# Mutating a minibinder against a Phenylobacterium response regulator

Target, a response regulator transcription factor from an unclassified Phenylobacterium (possibly one domain of it): MSNPRPSRPTVIVVDDDDGLRTALRYSLEIEGFNVVTCASGESLLKLALPQTSACLVVDQVLPGISGIDALEVLRERQVDLPAIVITSSPDARLRARTRLADAYLIEKPLLNDLLTRAIRSLLFPSGGPARASANA

Starting minibinder, 63 residues: NLSPFEQFGPLARKLAKVMRKEGETKKDIRRILSSLFDFEFAGVPNTAKPKKEILDDVDRLLD

In silico complex, binder last:
């Protein structure tokens, strides 16, 4: 008897706060995602990432390299996964860098429903919840 | 209709119930939700009172 294989998409969450990583894991698992967490951008860059059916959720402010720094390295490595950069005070440069990295910038505060809607829109662009337009 | 703090309360209660079922302690649940609140409301003024009210409500729920 083989184990069932998860068909659910994966969300990779990057944030240095252990409590927050735990909170987001529970929140997103309730919403039907598999969740992987990293404590830093450096750890993300060492992780074996899924090729498809995954979304990156990266806090901009991290110890060491920033969220956008890590994402830019991933894009240089041809990692094309949908990505969300989360920040409380984006400036014009961050907005431009995020767009050039083919990612979405979401400004705090993030009610749980907003983040989940954005993730679904990126993973399921033809049938996702309204209002999130990941790559339009 | 609900303010951002009012929207957070129901989320916190839902997460608390799940975390309790998964074996998290009441103290750890409060710490975890405090981290989530601070993340959600980074940069927002006057959050101490609503934060305390929400987290105290969750503590009562878990009793």
């Amino acid at each position: 008897m083989s184990n069932p294989r998860p068909s659910r998409p994966t969300v990779i969450v990057v944030d240095d706060d252990d409590g927050l990583r735990t909170a987001l894991r529970y929140s997103l698992e309730i919403e039907g995602f598999n969740v992987v967490t990293c404590a830093s951008g450096e750890s993300l860059l060492k992780l074996a990432l899924p090729q498809t059916s995954a979304c990156l959720v990266v806090d901009q402010v991290l110890p060491g390299i920033s969220g956008i720094d890590a994402l830019e390295v991933l894009r240089e490595r041809q990692v094309d996964l949908p990505a969300i950069v989360i920040t409380s005070s984006p400036d014009a440069r961050l907005r431009a860098r995020t767009r050039l990295a083919d990612a979405y910038l979401i400004e705090k505060p993030l009610l749980n429903d907003l983040l989940t809607r954005a993730i679904r829109s990126l993973l399921f662009p033809s049938g996702g919840p309204a209002r999130a337009s990941a790559n339009a | 209709n609900l303010s951002p703090f009012e929207q957070f309360g129901p989320l916190a209660r839902k997460l608390a119930k799940v975390m309790r079922k998964e074996g998290e302690t009441k103290k750890d649940i409060r710490r975890i939700l405090s981290s989530l609140f601070d993340f959600e409301f980074a940069g927002v003024p006057n959050t101490a009172k609503p934060k305390k009210e929400i987290l105290d409500d969750v503590d009562r729920l878990l009793d």

The site spanned the target helix carrying Thr22, Ala23 and Tyr26 and the target loop from Lys108 to Asn112. The binder's first helix lay against target Tyr26, while its second reached from target Asp18 to that loop. All structures and binding effects here were computed, and experiments might show something different.

Each mutant was made from, and compared with, the best binder so far, called the template.

## 1. Leu15→Phe and Ile32→Asn

Binder Leu15, in the first helix, rested against target Tyr26 and Ser27, and binder Ile32, in the second, against target Thr22 and Ala23. With both mutations, predicted binding ended up far worse. No reliable bound structure emerged. Crowding by the ring or loss of hydrophobic packing could have been responsible.

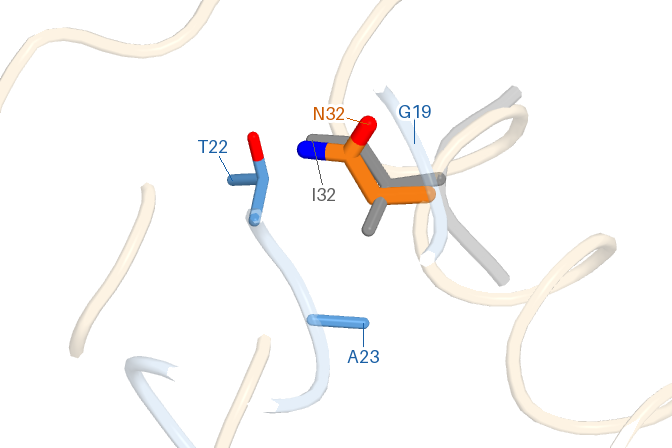
Ile32→Asn near target Gly19, Thr22 and Ala23, with the old side chain gray, the new one orange and target residues blue. In every panel, a dashed line is a polar contact in that particular model; only those that persist from model to model count as bonds in the text.

## 2. Glu40→Val

Binder Glu40, in the second helix, touched target Leu110 and hydrogen-bonded to the backbone of Leu110 and Leu111. After the mutation, the binder was predicted to hold the target more tightly, and this mutant became the template. Val40 made a backbone-to-backbone hydrogen bond with target Leu110. Valine may have kept the loop anchored without the cost of stripping water from a charge beside two leucines.

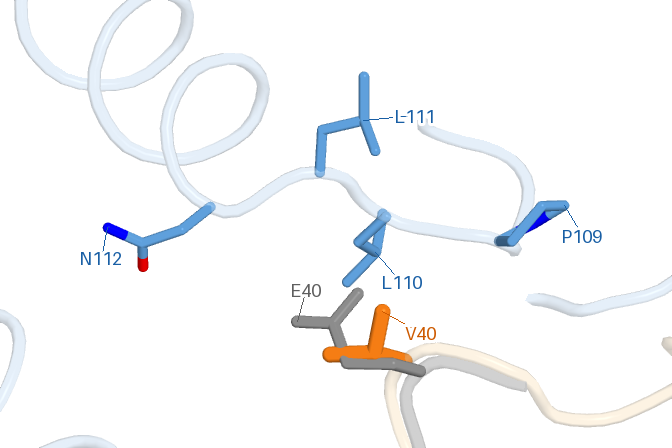
Glu40→Val beside target Pro109, Leu110, Leu111 and Asn112.

## 3. Glu22→Ile

Binder Glu22, in the first helix, lay against target Tyr26. There was reason to expect much weaker binding from this mutation. Ile22 still touched the tyrosine, so the contacts did not explain the loss.

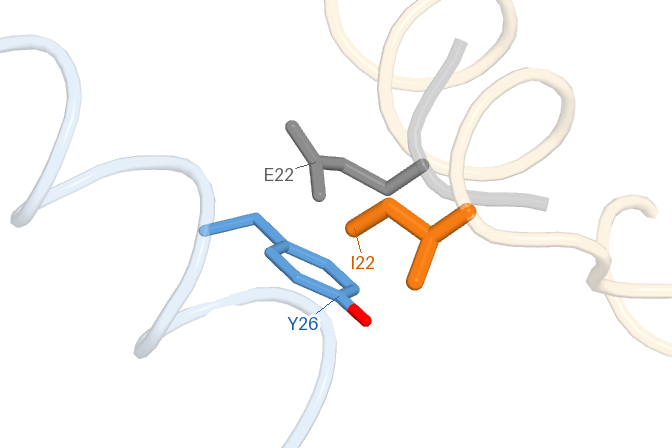
Glu22→Ile beside target Tyr26.

## 4. Met19→Thr and Glu22→Ile

Both of these first-helix binder residues contacted target Tyr26. The double mutant ended up binding far worse in the prediction, and could not be placed with confidence. Ile22 had already been damaging alone, leaving the effect of Thr19 unknown.

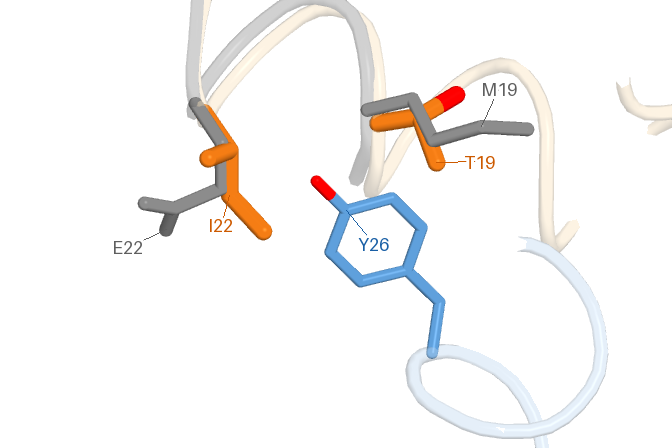
Met19→Thr and Glu22→Ile around target Tyr26.

## 5. Glu22→Leu and Ala42→Gly

Binder Glu22 touched target Tyr26, and Ala42, in a binder loop, touched target Lys108. After these mutations, the modelled hold was much looser than the template's. Leu22 kept its contact, while Gly42 only grazed target Ser88 and Lys108. Losing the glutamate may again have mattered, as may glycine's flexibility and missing methyl group.

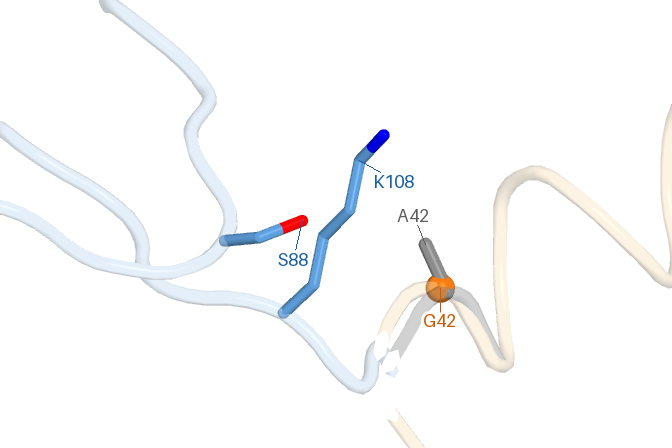
Ala42→Gly near target Ser88 and Lys108.

## 6. Phe39→His

Binder Phe39, in the second helix, sat among target Leu20, Ile86, Lys108 and Leu110. Histidine was expected to weaken binding greatly. It touched target Leu20 and hydrogen-bonded to Lys108, but lost Ile86 and Leu110. The new bond apparently could not make up for a smaller, more polar ring in a largely hydrophobic pocket.

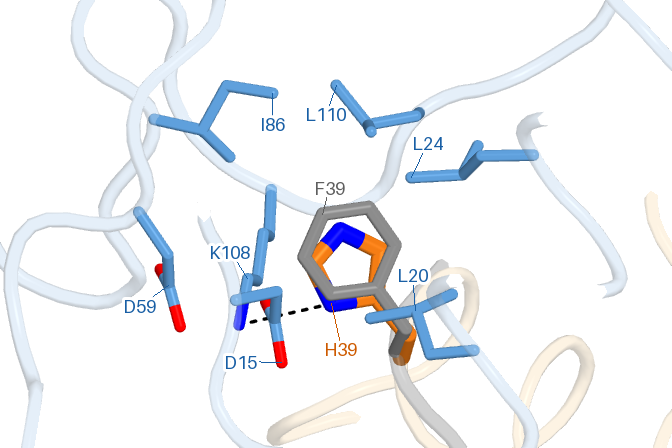
Phe39→His among target Leu20, Ile86, Lys108 and Leu110.

## 7. Glu24→Met

Glu24, in the loop after the binder's first helix, leaned on target Tyr26 and hydrogen-bonded to it. With methionine, predicted binding ended up about as good as before, and the template was retained. Met24 preserved the packing, while binder Val18 lost contact with target Ile30. Binder Glu22 took up a hydrogen bond to the tyrosine, perhaps compensating for the one removed.

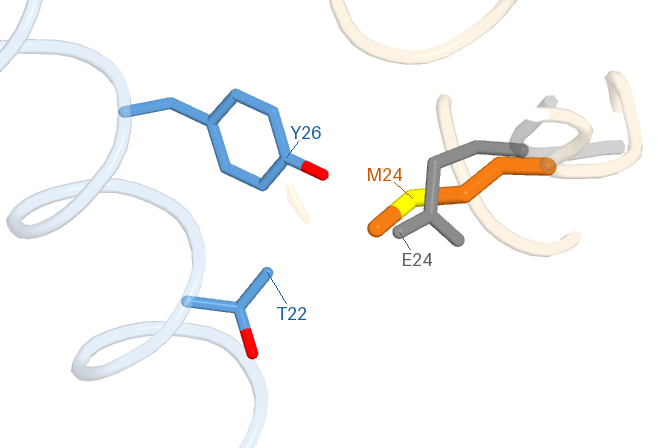
Glu24→Met near target Thr22 and Tyr26.

## 8. Val44→Ile

Binder loop residue Val44 rested on target Pro109. After the mutation, the binder was predicted to hold on about as tightly as the template, which stayed in place. Ile44 met the same proline, suggesting that the extra carbon added little.

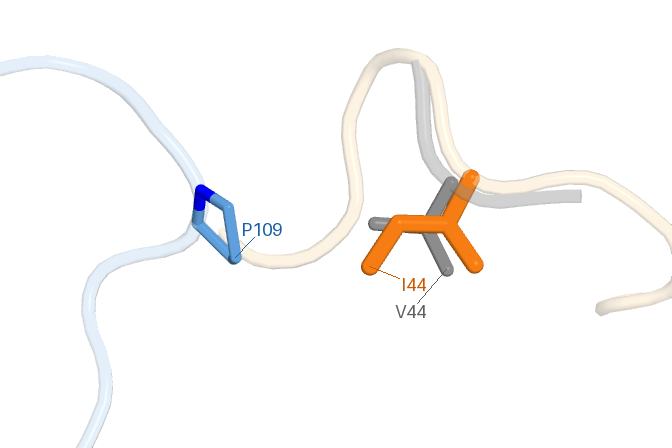
Val44→Ile beside target Pro109.

## 9. Glu24→Asp and Phe39→Leu

Binder Glu24 hydrogen-bonded to target Tyr26, and binder Phe39 occupied the pocket by target Ile86. The prediction gave reason to expect far weaker binding. No dependable complex was obtained. Leucine may have underfilled the pocket, although aspartate's shorter reach could also have contributed.

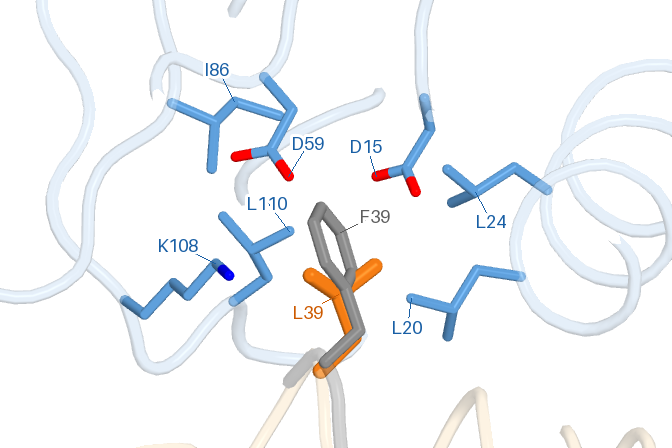
Phe39→Leu among target Leu20, Ile86, Lys108 and Leu110.

## 10. Gln7→Lys and Ile32→Arg

In the template, first-helix Gln7 only brushed target Leu111, while Ile32 covered target Thr22 and Ala23. This mutant ended up with worse computed binding. Lys7 hydrogen-bonded to target Asn112, Arg32 formed a salt bridge with target Asp18, and binder Leu36 reached target Leu24. However, the arginine lay over target Gly19 and Thr22, away from Ala23, and that lost packing may have outweighed the gains.

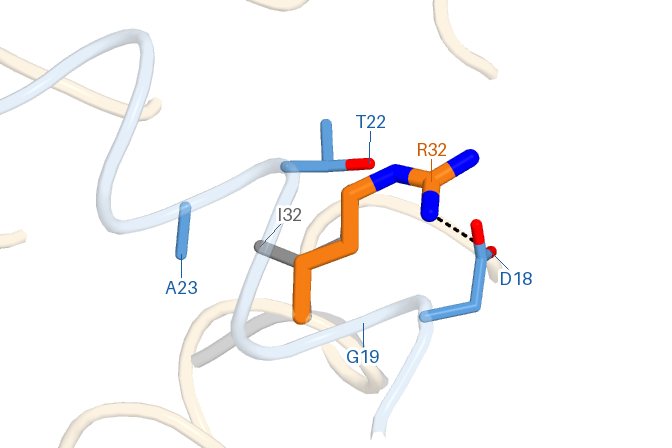
Ile32→Arg near target Asp18, Gly19, Thr22 and Ala23.

## 11. Leu15→Phe and Arg31→Lys

Binder Leu15 contacted target Tyr26 and Ser27, and Arg31, in the binder's second helix, formed a salt bridge with target Asp18. After both mutations, the predicted grip was far looser than the template's, with no trustworthy bound arrangement. A second poor result with Phe15 suggested limited room there, but that mutation was never tested alone.

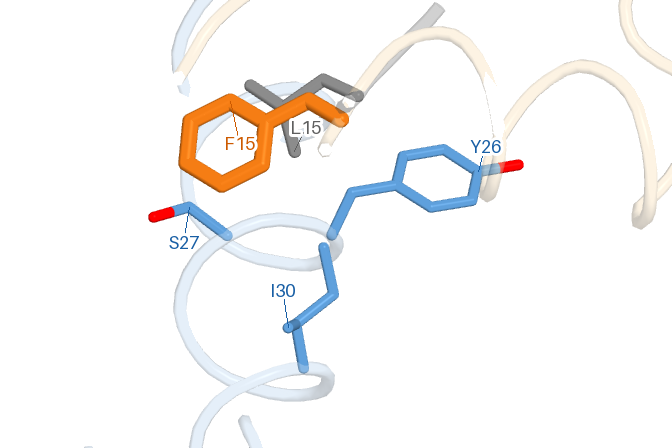
Leu15→Phe near target Tyr26, Ser27 and Ile30.

## 12. Ile32→Phe

Binder Ile32 sat against target Thr22 and Ala23. Phenylalanine was expected to make binding much weaker. The binder's placement became uncertain, possibly because the ring was too bulky for the gap between the helices.

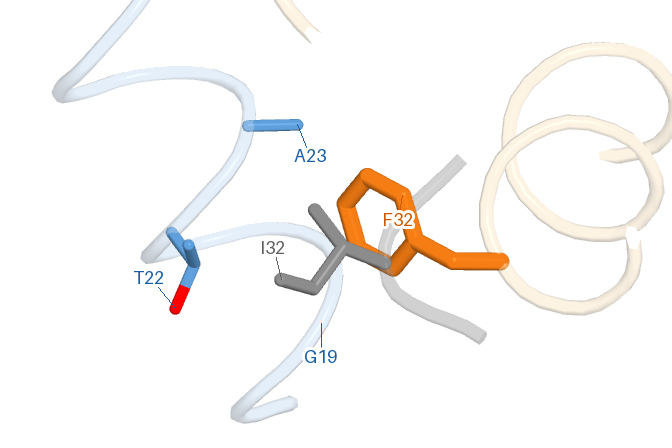
Ile32→Phe near target Gly19, Thr22 and Ala23.

## 13. Pro4→Met

Pro4, early in the binder's first helix, touched target Leu111. The mutant ended up with about the same predicted binding and was not kept. Met4 touched the same leucine, so either nonpolar side chain seemed adequate.

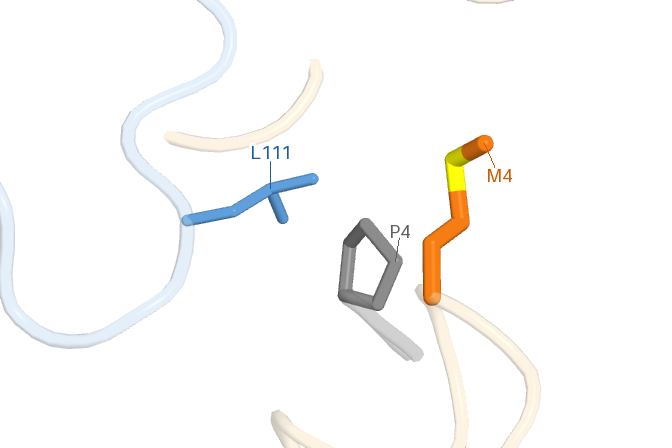
Pro4→Met beside target Leu111.

## 14. Phe39→Ala

The ring of binder Phe39 contacted target Leu20, Ile86, Lys108 and Leu110. After its removal, the modelled binder held on far more loosely than the template. Ala39 reached only target Leu20, and binder Val40 lost its backbone hydrogen bond to target Leu110. The ring probably both filled the pocket and positioned the neighboring backbone.

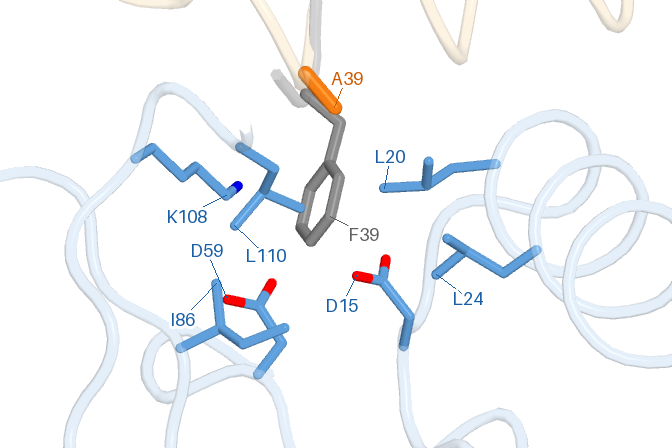
Phe39→Ala among target Leu20, Ile86, Lys108 and Leu110.

## 15. Gln7→Arg and Leu36→Phe

Binder Gln7 grazed target Leu111, and Leu36, in the binder's second helix, rested on target Ala23. There was reason to expect stronger binding from this pair, which joined Val40 in the template. Arg7 only brushed target Asn112, whereas Phe36 covered target Ala23 and Leu24, and binder Phe39 gained contact with target Leu115. Broader hydrophobic packing was a plausible cause, though neither mutation was tested separately.

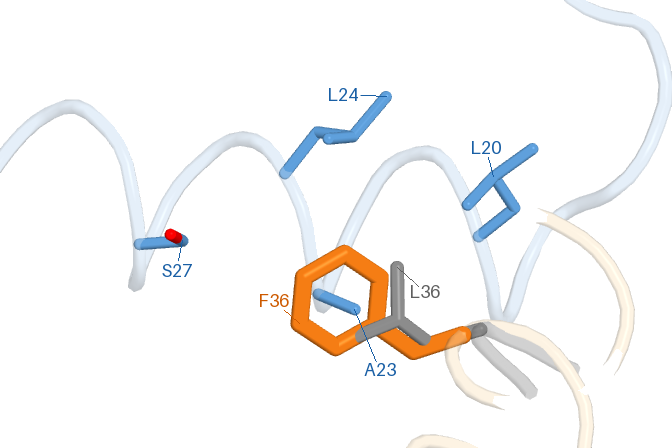
Leu36→Phe near target Leu20, Ala23, Leu24 and Ser27.

## 16. Glu24→Phe and Ile32→Leu

Binder Glu24 hydrogen-bonded to target Tyr26, and binder Ile32 touched target Thr22 and Ala23. With both replaced, computed binding ended up far worse. Phe24 lay against target Thr22 and Tyr26, and Leu32 against target Gly19 and Thr22. Despite new packing elsewhere, binder Arg31, Ser35 and Phe39 lost their respective links to target Asp18, Asp17 and Leu115, suggesting that the binder had shifted.

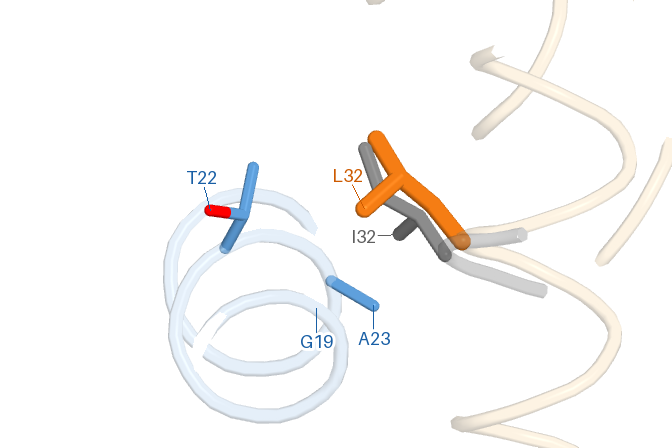
Ile32→Leu near target Gly19, Thr22 and Ala23.

## 17. Lys14→Tyr and Lys49→Glu

In the binder, first-helix Lys14 skimmed target Ile30, and third-helix Lys49 had no lasting target contact. After these mutations, the predicted hold roughly matched the template's, and neither was carried forward. Tyr14 settled against target Ile30, apparently to little effect, while Glu49 found no regular partner on the target.

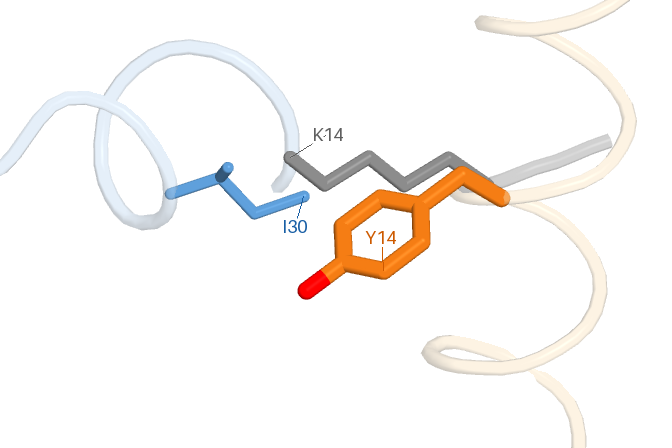
Lys14→Tyr beside target Ile30.

## 18. Ser3→Thr

Ser3, in the binder's opening loop, made no consistent target contact. Threonine was expected to make binding neither stronger nor weaker, and was not adopted. It likewise stayed off the interface, which probably explained the result, although binder Arg7 gained a hydrogen bond to target Asn112.

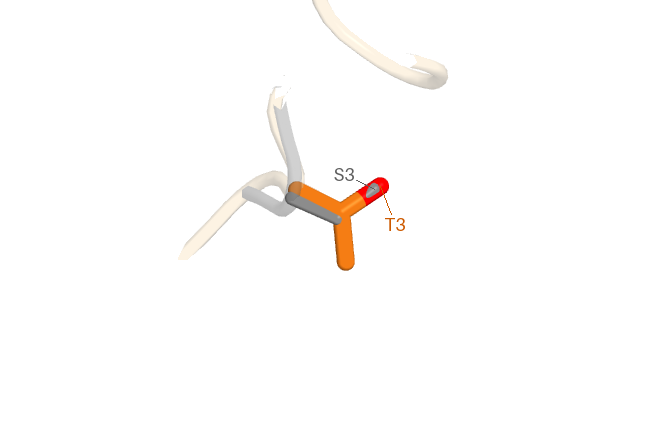
Ser3→Thr, with no target residue close enough to be drawn.

## 19. Glu22→Ile and Glu24→Leu

Both binder glutamates touched target Tyr26, with Glu24 supplying a hydrogen bond. The mutant ended up binding far worse in the prediction. Ile22 still met the tyrosine, but Leu24 lost steady contact with the target. Binder Arg31 also lost its salt bridge to target Asp18, and binder Phe39 its contact with target Leu115. Removing both potential hydrogen-bond partners of the tyrosine may have hurt, though Ile22 alone had been very costly in an earlier template.

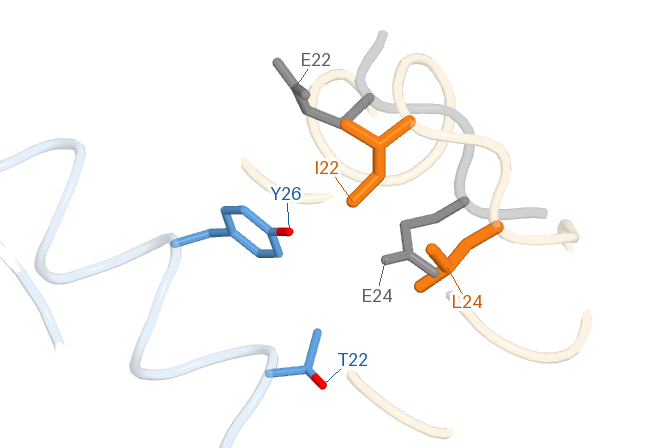
Glu22→Ile and Glu24→Leu near target Thr22 and Tyr26.

## The final design and what the target favored

The best design came from mutant 15. It carried Gln7→Arg, Leu36→Phe and Glu40→Val, and was predicted to bind better than the starting minibinder, with a confidently modelled interface.

Final sequence: NLSPFERFGPLARKLAKVMRKEGETKKDIRRILSSFFDFVFAGVPNTAKPKKEILDDVDRLLD

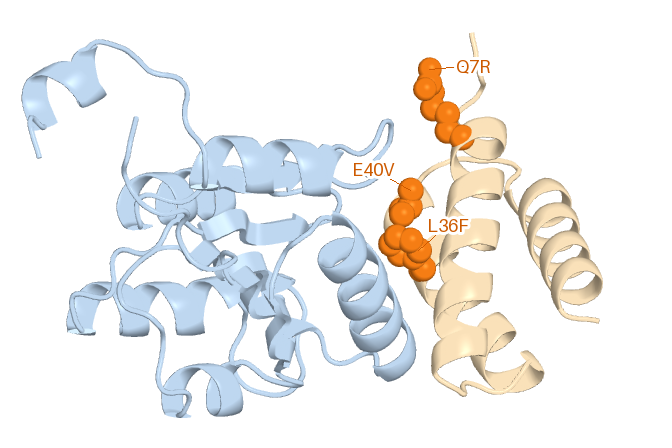
The final complex, with the target pale blue, the binder pale orange and side chains that differ from the start shown as orange spheres.

The predictions favored a hydrophobic face on the binder's second helix. Position 39 did best with phenylalanine, in the pocket lined by target Leu20, Ile86 and Leu110, and position 32 with isoleucine, over target Thr22 and Ala23. Valine was preferred to glutamate at position 40, where the backbone bonded to target Leu110. Phenylalanine at position 36, reaching target Leu24, was favored together with binder Arg7. Beside this face, binder Arg31 and Ser35 supplied polar links to target Asp18 and Asp17.

Around target Tyr26, the predictions favored keeping the binder's nonpolar Leu15, Val18 and Met19 along with Glu22, with glutamate or methionine at position 24. The mutations tried at binder positions 3, 4, 14, 44 and 49 made little predicted difference. The changes to avoid were a smaller or more polar residue at binder position 39, a branched hydrophobic one at 22, any of the tested replacements for Ile32 and, less certainly, an aromatic ring at 15. Added hydrogen bonds or salt bridges did not rescue predicted binding when central packing was lost.